# Swapping residues in a minibinder against a plant globin

The target is a globin domain-containing protein from the mimosoid clade.

Target sequence: MAGLSDKEVALVKSSWEDLTKNFPEYSFYFFTQLVQIAPPVKDLFPFLKGSSEVPKNNPQLEAQALKVFKLTFEFAIGGPIADPTLKQLSSVHVQKGVVEAHFEVVKEALLKTVKEAAGAKWSEDLNIAWAKTYDGVAVAIKNGMKAI

Starting binder: SKEEQMELLNNNKEKVEKKFGKGNKEYQKSLDYYEELIEELDDDDDDDDDFEILLFFMAIFFAALLSQ

Modelled complex:
């Protein structure tokens, strides 16, 4: 249901290794991008309020970023999160009346971070693979938001 | 901590409501939905990661509205 080919999964796995090799740096980059895209993010996380700048080497920031990236990565490779999410995706077809702009804020920050971590290994196919995966995660969250 | 995150969300909720007014249907529907999901997940002790993910997206929801 993630819609990734074997090649796309391999690309995501390779970039995951790049991300995890120096995750403190890439988690800092991710939140820096979030704050640049939507400045009020600075006021909405406890670990961001203690400074005028996004903190480097902050364990709470790193833990939060890891959960977002790990959720997306596990969805790509068909992990345990994907199985419950697939059931939720198949049960709901219509997304109405829910604000969606914030999912695009996260998507932009996530894809920029993947590109930064990949460096010279970045490709449009890698970008597409992560984008497809994230869009599936966003749909799953929106469907959980609609499970009323 | 989760409690600190939820306190920040509550404090910023007032700022969002001043900007959009309480009558904005898309805001109110999205807010109600997020609050209901948080309540359901908070009762489920087995899934801390899902709860923290939902709080993350709710925070970005408020931030995006305030950036508008």
């Amino acid at each position: 249901m993630a819609g990734l080919s074997d090649k796309e999964v391999a690309l995501v796995k390779s970039s995951w290794e790049d991300l995890t090799k120096n995750f403190p740096e890439y988690s800092f980059y991710f939140f820096t991008q979030l704050v640049q895209i939507a400045p009020p993010v600075k006021d909405l996380f406890p670990f961001l309020k203690g400074s005028s700048e996004v903190p480097k080497n902050n364990p709470q920031l790193e833990a939060q970023a890891l959960k977002v990236f790990k959720l997306t990565f596990e969805f790509a490779i068909g992990g345990p999160i994907a199985d419950p999410t697939l059931k939720q995706l198949s049960s709901v077809h219509v997304q109405k009346g829910v604000v969606e702009a914030h999912f695009e804020v996260v998507k932009e920050a996530l894809l920029k971070t993947v590109k930064e971590a990949a460096g010279a290994k970045w490709s449009e196919d890698l970008n597409i693979a992560w984008a497809k995966t994230y869009d599936g995660v966003a749909v799953a969250i929106k469907n959980g938001m609609k499970a009323i | 901590s989760k409690e600190e995150q939820m306190e920040l969300l509550n404090n910023n909720k007032e700022k969002v409501e001043k900007k959009f007014g309480k009558g904005n249907k898309e805001y109110q529907k999205s807010l109600d939905y997020y609050e209901e999901l948080i309540e359901e997940l908070d009762d489920d002790d087995d899934d801390d990661d899902d709860f923290e993910i939902l709080l993350f997206f709710m925070a970005i929801f408020f931030a995006a509205l305030l950036s508008q």

All structures and binding effects here are computer predictions, not measurements.

## 1. Glu36Tyr/Leu37Tyr

Binder Glu36 rests against target Ile148, and binder Leu37 against target Gly144 and Met145. Would this candidate outcompete the baseline, the best design so far?

Result: No, it is predicted to lose heavily, so the starting binder stays. No reliable bound structure emerges. Two aromatic rings may be too bulky here, but neither swap is tested alone.

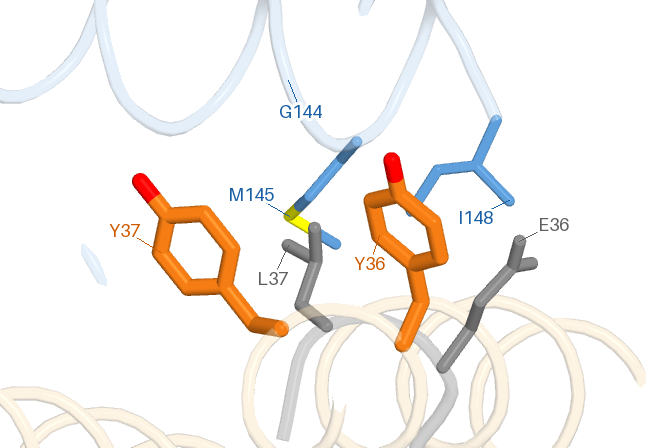
Leu37Tyr and Glu36Tyr near target Gly144, Met145 and Ile148, with old side chains gray, new ones orange and target residues blue. Here and below, any dashes link polar atoms that lie close in one sampled model; the text goes by what most predictions agree on, which may be fewer bonds.

## 2. Leu8Ser/Phe57Trp

Binder Leu8 touches target Leu44, Phe45, Pro46 and Lys49, while binder Phe57 meets target Phe103, Val106 and Ile141. True or false: these swaps would boost predicted affinity.

Result: False; it falls sharply, and the baseline holds. The binder's placement becomes uncertain. Serine gives up nonpolar surface and tryptophan may crowd its site, so either could be responsible.

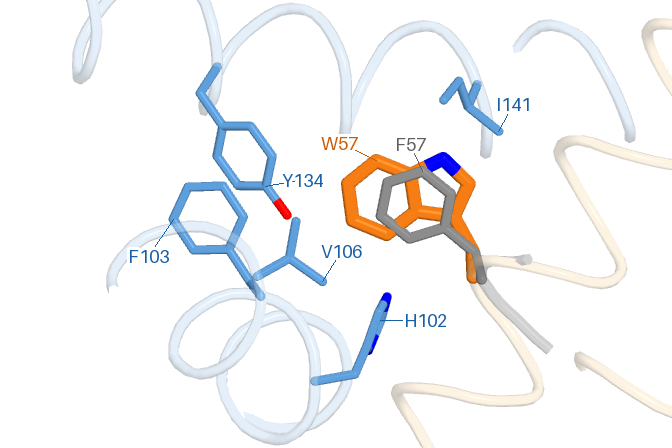
Phe57Trp with target Phe103, Val106 and Ile141.

## 3. Asp50Glu/Ala64Val

Binder Asp50 has no lasting target contact, and binder Ala64 touches target His102. Should this candidate bind worse than the baseline?

Result: No, it is predicted to bind better and becomes the baseline. Glu50 makes no lasting contact either, but Val64 reaches target Ala101 and Val105 as well as His102. Binder Leu65 picks up target Val98, and binder Ala63 target Leu44. Valine plausibly fills space that alanine leaves empty, though Glu50 may contribute.

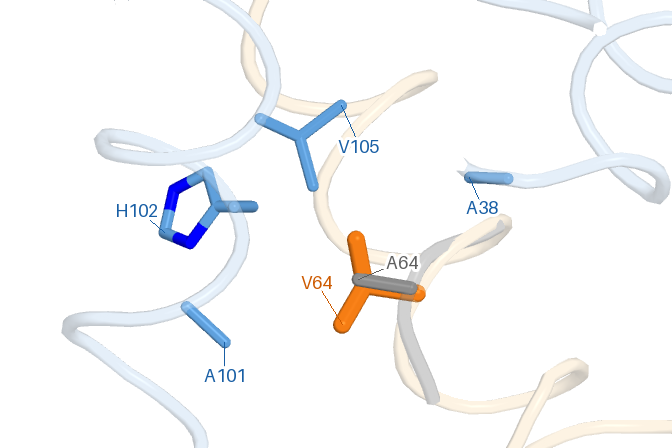
Ala64Val with target Ala101, His102 and Val105.

## 4. Glu35Arg/Ala59Arg

Binder Glu35 makes no regular contact with the target, and binder Ala59 lies against target Phe45. What is the expected affinity change?

Result: A decrease, so both swaps are dropped. Arg59 keeps target Phe45 and adds packing and a backbone hydrogen bond at target Leu44, while binder Gln5 loses its own bond to that backbone. Arg35 stays unengaged. The contacts do not clearly explain the decline, and the charge reversal at 35 may matter.

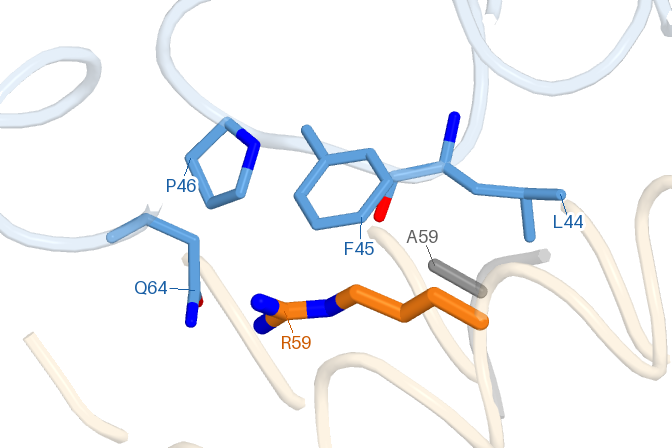
Ala59Arg with target Leu44, Phe45 and Pro46.

## 5. Glu40Asp/Leu41Met/Leu66Ile

Of these binder residues, only Leu66 consistently touches the target, at Pro40. What outcome for binding would you anticipate?

Result: A steep predicted decline, leaving the baseline in place. Ile66 still touches target Pro40, and the other two remain unengaged. However, Glu4, Gln5 and Leu8 in the binder's first helix lose contacts along target Leu44 to Pro46. The swaps may shift how the helices sit together.

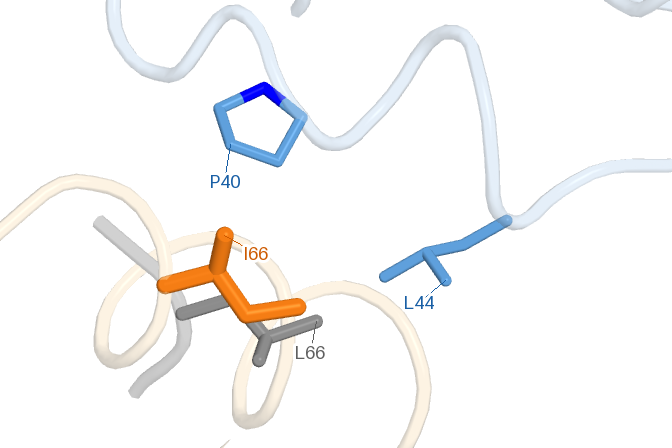
Leu66Ile with target Pro40 and Leu44.

## 6. Leu8Ala/Ile53Val

Binder Leu8 covers target Leu44, Phe45, Pro46 and Lys49, and binder Ile53 meets target Lys67 and Leu71. Would this candidate outcompete the baseline?

Result: No, it would plausibly lose, and it is set aside. Val53 keeps both partners, but Ala8 retains only target Pro46. Binder Gln5 also moves its hydrogen bond from target Leu44 to Gln64. Lost nonpolar coverage is a likely cost, although both swaps shorten a side chain.

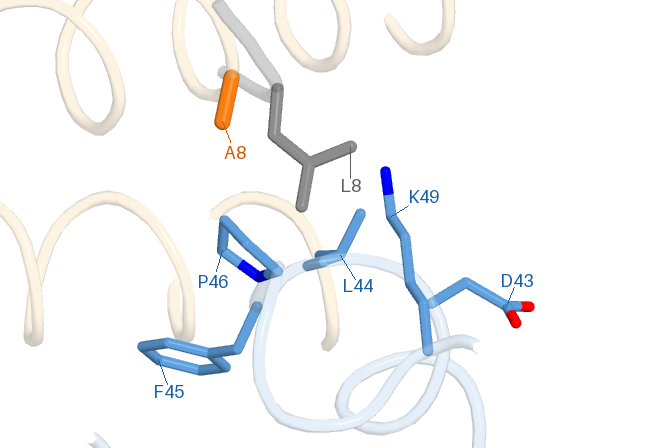
Leu8Ala with target Leu44, Phe45, Pro46 and Lys49.

## 7. Ala63Ser/Leu65Ile

Binder Ala63 sits against target Pro40, Val41 and Leu44, and binder Leu65 against target Val98. True or false: these swaps would raise predicted affinity.

Result: False; it drops substantially, and neither swap is kept. Ile65 holds target Val98, while Ser63 loses target Leu44. Binder Glu4 and Gln5 lose contacts too. A hydroxyl may be poorly suited to this nonpolar patch, and isoleucine's branching may also strain the helix.

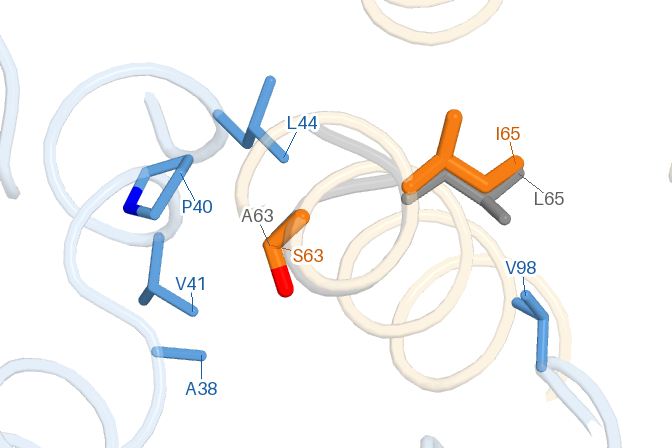
Ala63Ser and Leu65Ile with target Pro40, Val41, Leu44 and Val98.

## 8. Ser30Gly/Leu54Ile/Ala59Arg

Binder Ser30 grazes target Val99, binder Leu54 has no lasting partner, and binder Ala59 touches target Phe45. Should this candidate bind worse than the baseline?

Result: No, the prediction is for better binding, and all three swaps carry forward. Gly30 is unengaged, and Ile54 brushes target Met145. Arg59 lies along target Leu44, Phe45 and Pro46 and hydrogen-bonds to the Leu44 backbone. Binder Asn12 also bonds there, as binder Gln5 lets go.

Arginine seems suited to this stretch, with a long stem for packing and a polar tip for the backbone. Yet it also appears in unsuccessful candidate 4, so the accompanying swaps matter.

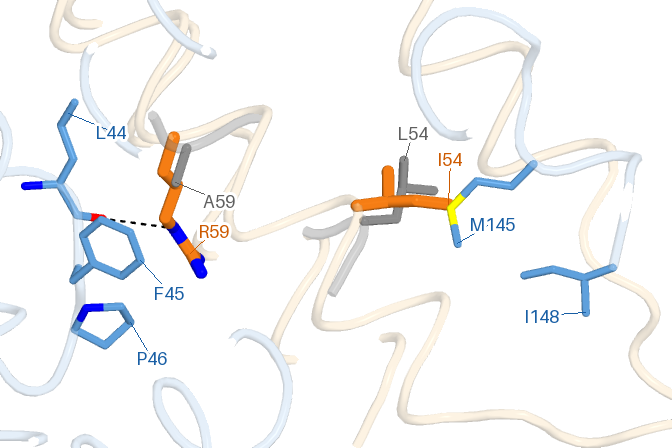
Ala59Arg and Leu54Ile with target Leu44, Phe45, Pro46 and Met145.

## 9. Tyr34Arg/Phe56Met

Binder Tyr34 packs against and hydrogen-bonds to target His102. Binder Phe56 occupies a pocket of target Phe30, Phe31, Leu34, Phe45, Gln64, Val68 and Val106. What is the expected affinity change?

Result: A large decrease, so the baseline stands. No dependable complex is predicted. Arginine may pair poorly with the histidine, or flexible methionine may hold the pocket loosely; their effects cannot be separated.

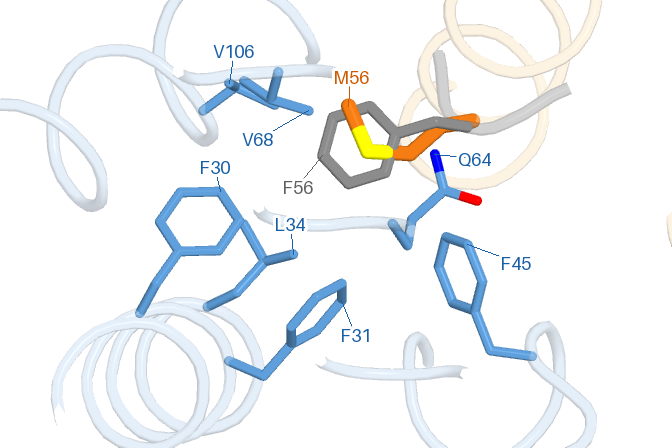
Phe56Met with target Phe30, Phe31, Leu34, Phe45, Gln64, Val68 and Val106.

## 10. Glu36Tyr/Ile53Val/Leu66Phe

Binder Glu36 now has no regular partner. Binder Ile53 touches target Lys67 and Leu71, and binder Leu66 touches target Pro40 and Leu44. What outcome would you anticipate?

Result: A marked decline in predicted binding, and the candidate is discarded. All three positions keep their contact patterns, which explains little. Elsewhere, despite some gains, binder Asn12 loses target Leu44 and binder Leu8 loses target Pro46, suggesting that the first helix is displaced.

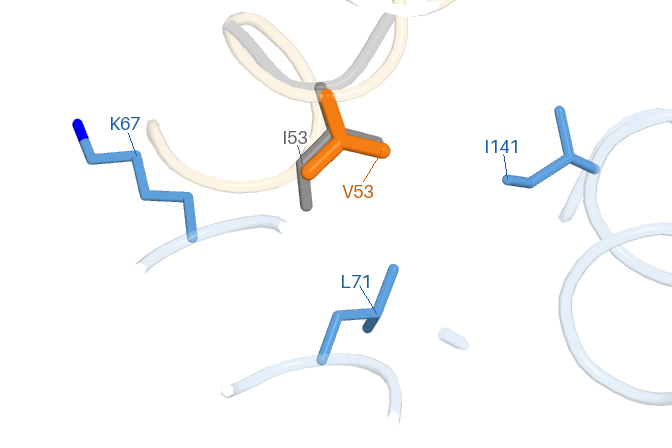
Ile53Val with target Lys67 and Leu71.

## 11. Glu50Asp/Phe56Asp

Binder Glu50 now touches target Ile148, and binder Phe56 fills the largely nonpolar pocket around target Phe45 and Val68. Would this candidate outcompete the baseline?

Result: No, it is predicted to lose by a wide margin, and nothing carries forward. Asp50 shifts to target Met145, while Asp56 keeps only target Phe45. The salt bridge from binder Asp49 to target Lys67 disappears. Placing a short, charged side chain in an oily pocket is probably the main cost.

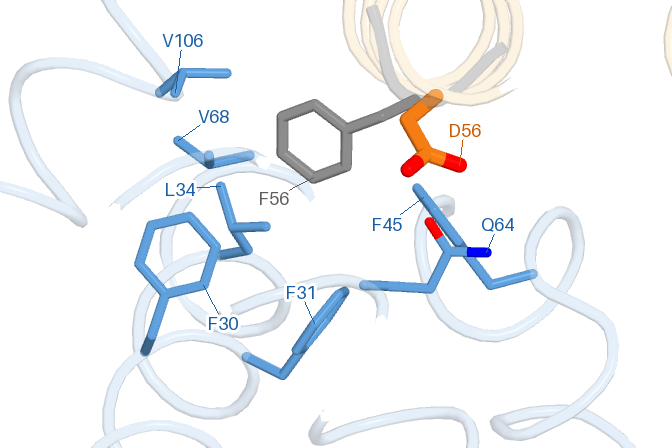
Phe56Asp with target Phe31, Leu34, Phe45, Val68 and Val106.

## 12. Glu52Tyr/Arg59Leu

Binder Glu52 forms a salt bridge with target Lys67. Binder Arg59 spans target Leu44 to Pro46 and bonds to the Leu44 backbone. True or false: these swaps would boost predicted affinity.

Result: False; it goes down, and the baseline remains. Tyr52 still touches target Lys67 and gains a backbone hydrogen bond with target Gln64, but cannot form the salt bridge. Leu59 touches only target Phe45. Each swap removes a polar interaction, so both may contribute.

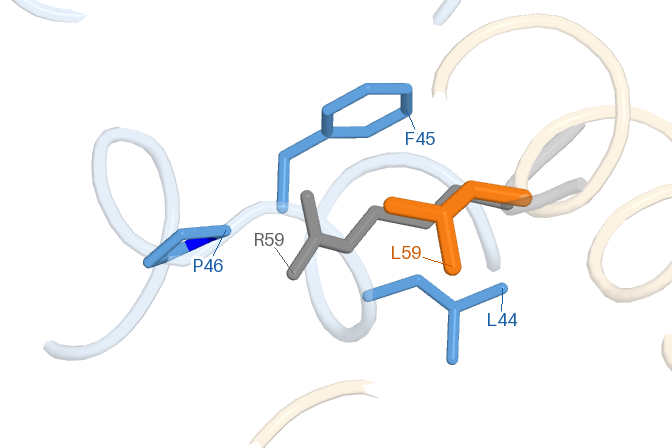
Arg59Leu with target Leu44, Phe45 and Pro46.

## 13. Lys15Arg/Ala63Gly/Leu66Gln

Binder Lys15 skims target Asp43 and Leu44. Binder Ala63 touches target Pro40 and Val41, and binder Leu66 touches target Pro40 and Leu44. Should this candidate bind worse than the baseline?

Result: Yes, much worse in the prediction, so it is dropped. Arg15 stays marginal, Gly63 only grazes its neighbors, and Gln66 loses target Leu44. Binder Asn12 also loses its hydrogen bond. The nonpolar patch is probably less well covered, and glycine may loosen the helix.

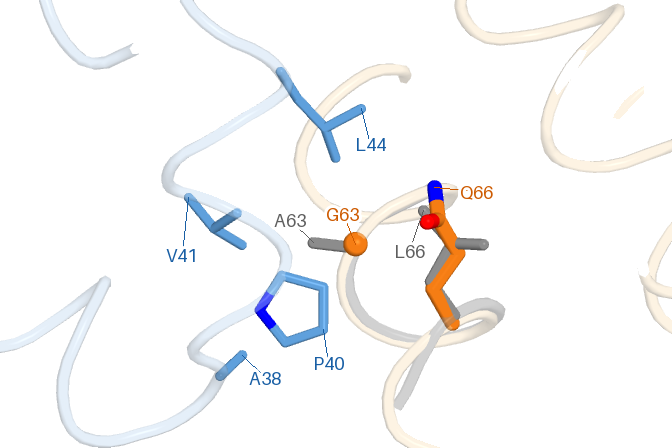
Ala63Gly and Leu66Gln with target Pro40, Val41 and Leu44.

## 14. Tyr33Leu/Ile53Arg/Phe61His

Binder Tyr33 bonds to the backbone of target Ile141 and Lys142 and leans on the latter. Binder Ile53 meets target Lys67 and Leu71, and binder Phe61 meets target His102. What is the expected affinity change?

Result: A large decrease, leaving the baseline unchanged. The candidate finds no convincing bound position. Arg53 could repel target Lys67, while the other swaps shrink one nonpolar surface and make another polar. No single cause stands out.

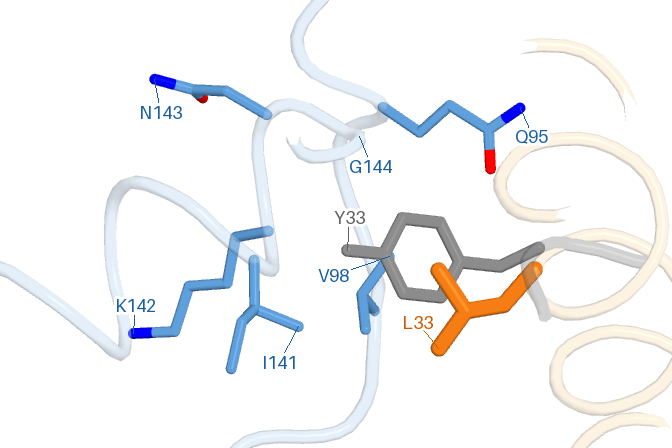
Tyr33Leu, overlaid on the earlier design's pose, with target Val98, Ile141 and Lys142.

## 15. Lys15Ile/Arg59Leu

Binder Lys15 lightly touches target Asp43 and Leu44, while binder Arg59 packs along target Leu44 to Pro46 and bonds to the backbone. What outcome would you anticipate?

Result: A predicted decline, so the baseline holds. Ile15 settles against target Leu44, but Leu59 again keeps only target Phe45. Both Leu59 candidates lose, which suggests that arginine's reach and hydrogen bond are useful, though neither isolates the swap.

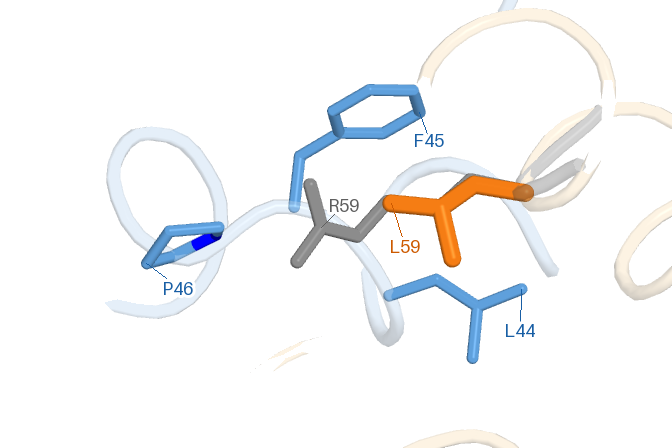
Arg59Leu beside target Leu44, Phe45 and Pro46.

## 16. Tyr33Phe/Phe56Ile

Binder Tyr33 touches target Lys142 and bonds to the backbone there and at Ile141. Binder Phe56 reaches across the pocket from target Phe45 to Val106. Would this candidate outcompete the baseline?

Result: Yes, it plausibly would, and it becomes the baseline. Phe33 gives up the hydrogen bonds but packs against target Val99, Ile141 and Lys142. Ile56 touches only target Phe45, Gln64 and Val68, and binder Glu52 gains a hydrogen bond to target Gln64.

The pocket evidently need not be filled completely. A compact nonpolar residue may let the helix seat better, or the gain may come from Phe33.

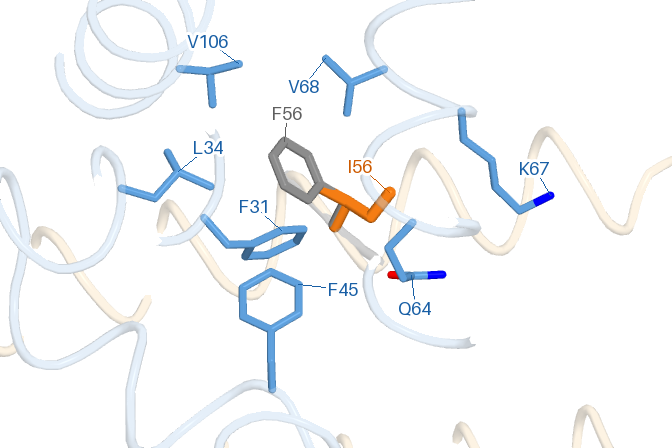
Phe56Ile with target Phe45, Gln64, Lys67 and Val68.

## 17. Phe33Ile/Leu66Trp

Binder Phe33 touches target Val99, Ile141 and Lys142, and binder Leu66 touches target Pro40 and Leu44. True or false: these swaps would raise predicted affinity.

Result: False; it falls steeply, and both are discarded. The bound arrangement cannot be predicted with confidence. Position 33 may need a ring, as candidate 14 also suggests, and tryptophan may be too large at 66.

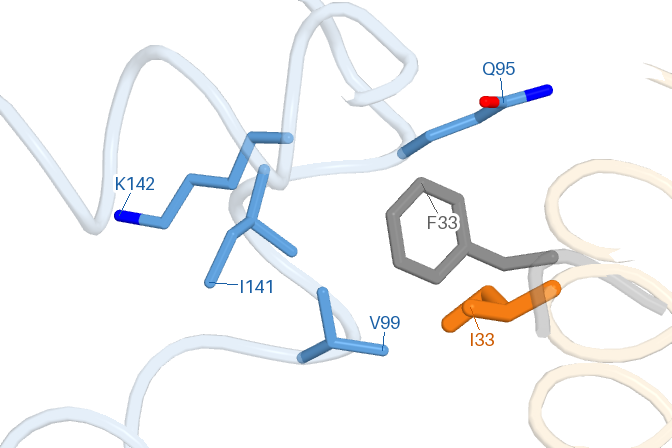
Phe33Ile, overlaid on the earlier design's pose, with target Val99, Ile141 and Lys142.

## 18. Leu37Phe/Ile56Arg/Leu66Thr

Binder Leu37 rests on target Gly144 and Met145, binder Ile56 on target Phe45, Gln64 and Val68, and binder Leu66 on target Pro40 and Leu44. Should this candidate bind worse than the baseline?

Result: Yes, it is expected to bind far worse, and the baseline stays. No trustworthy complex emerges. Arginine probably suits the nonpolar pocket no better than aspartate does, though the other swaps may add to the damage.

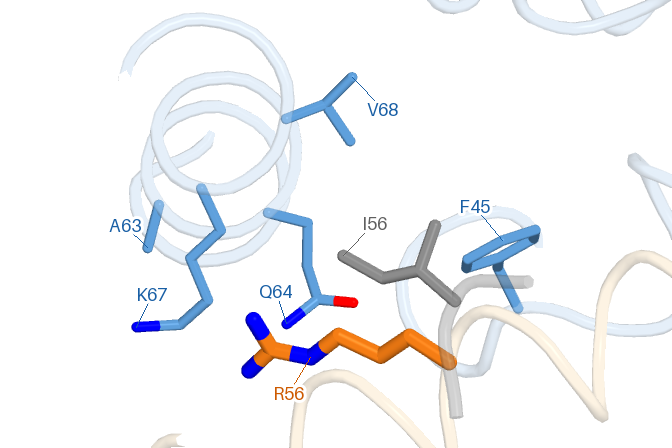
Ile56Arg, overlaid on the earlier design's pose, with target Phe45, Gln64, Lys67 and Val68.

## What this target wants from a binder

Candidate 16 is the best design, with a confidently modelled interface and far better predicted binding than the start. It carries Ser30Gly/Tyr33Phe/Asp50Glu/Leu54Ile/Phe56Ile/Ala59Arg/Val64 in place of the original residues, the last arising from Ala64Val.

Final binder: SKEEQMELLNNNKEKVEKKFGKGNKEYQKGLDFYEELIEELDDDDDDDDEFEIILIFMRIFFAVLLSQ

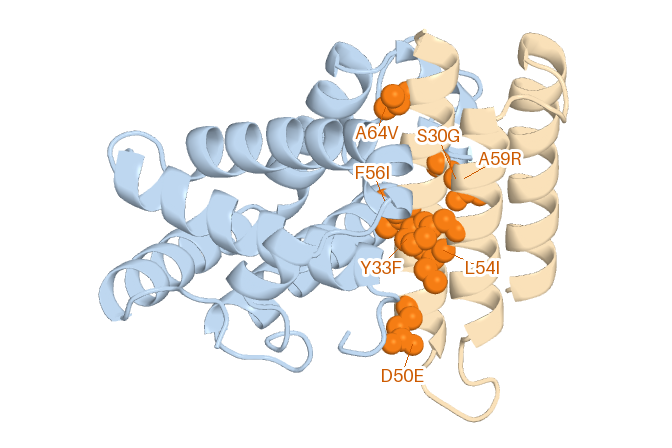
The final complex, with the target pale blue, the binder pale orange and side chains that differ from the start as orange spheres.

The predictions favor a nonpolar face on the binder's third helix. Ile53, Ile56, Phe57 and Ile60 form its center, covering target Phe45, Val68, Leu71, Phe103 and Val106. Binder Val64 extends it to target His102 and Val105, while a small Ala63 and a leucine at 66 cover the patch around target Pro40. On the second helix, they favor aromatic rings at 33 and 34 and leucine at 37.

Around this core, they favor matched polar groups: binder Asp49 and Glu52 facing target Lys67, and binder Arg59 and Asn12 bonding to the target Leu44 backbone.

The predictions disfavor charge at binder position 56, rings at 37, shorter side chains at 8 and 53, serine or glycine at 63, leucine at 59, and every replacement tried for Leu66. Because each candidate combines swaps, these preferences are inferences about individual positions.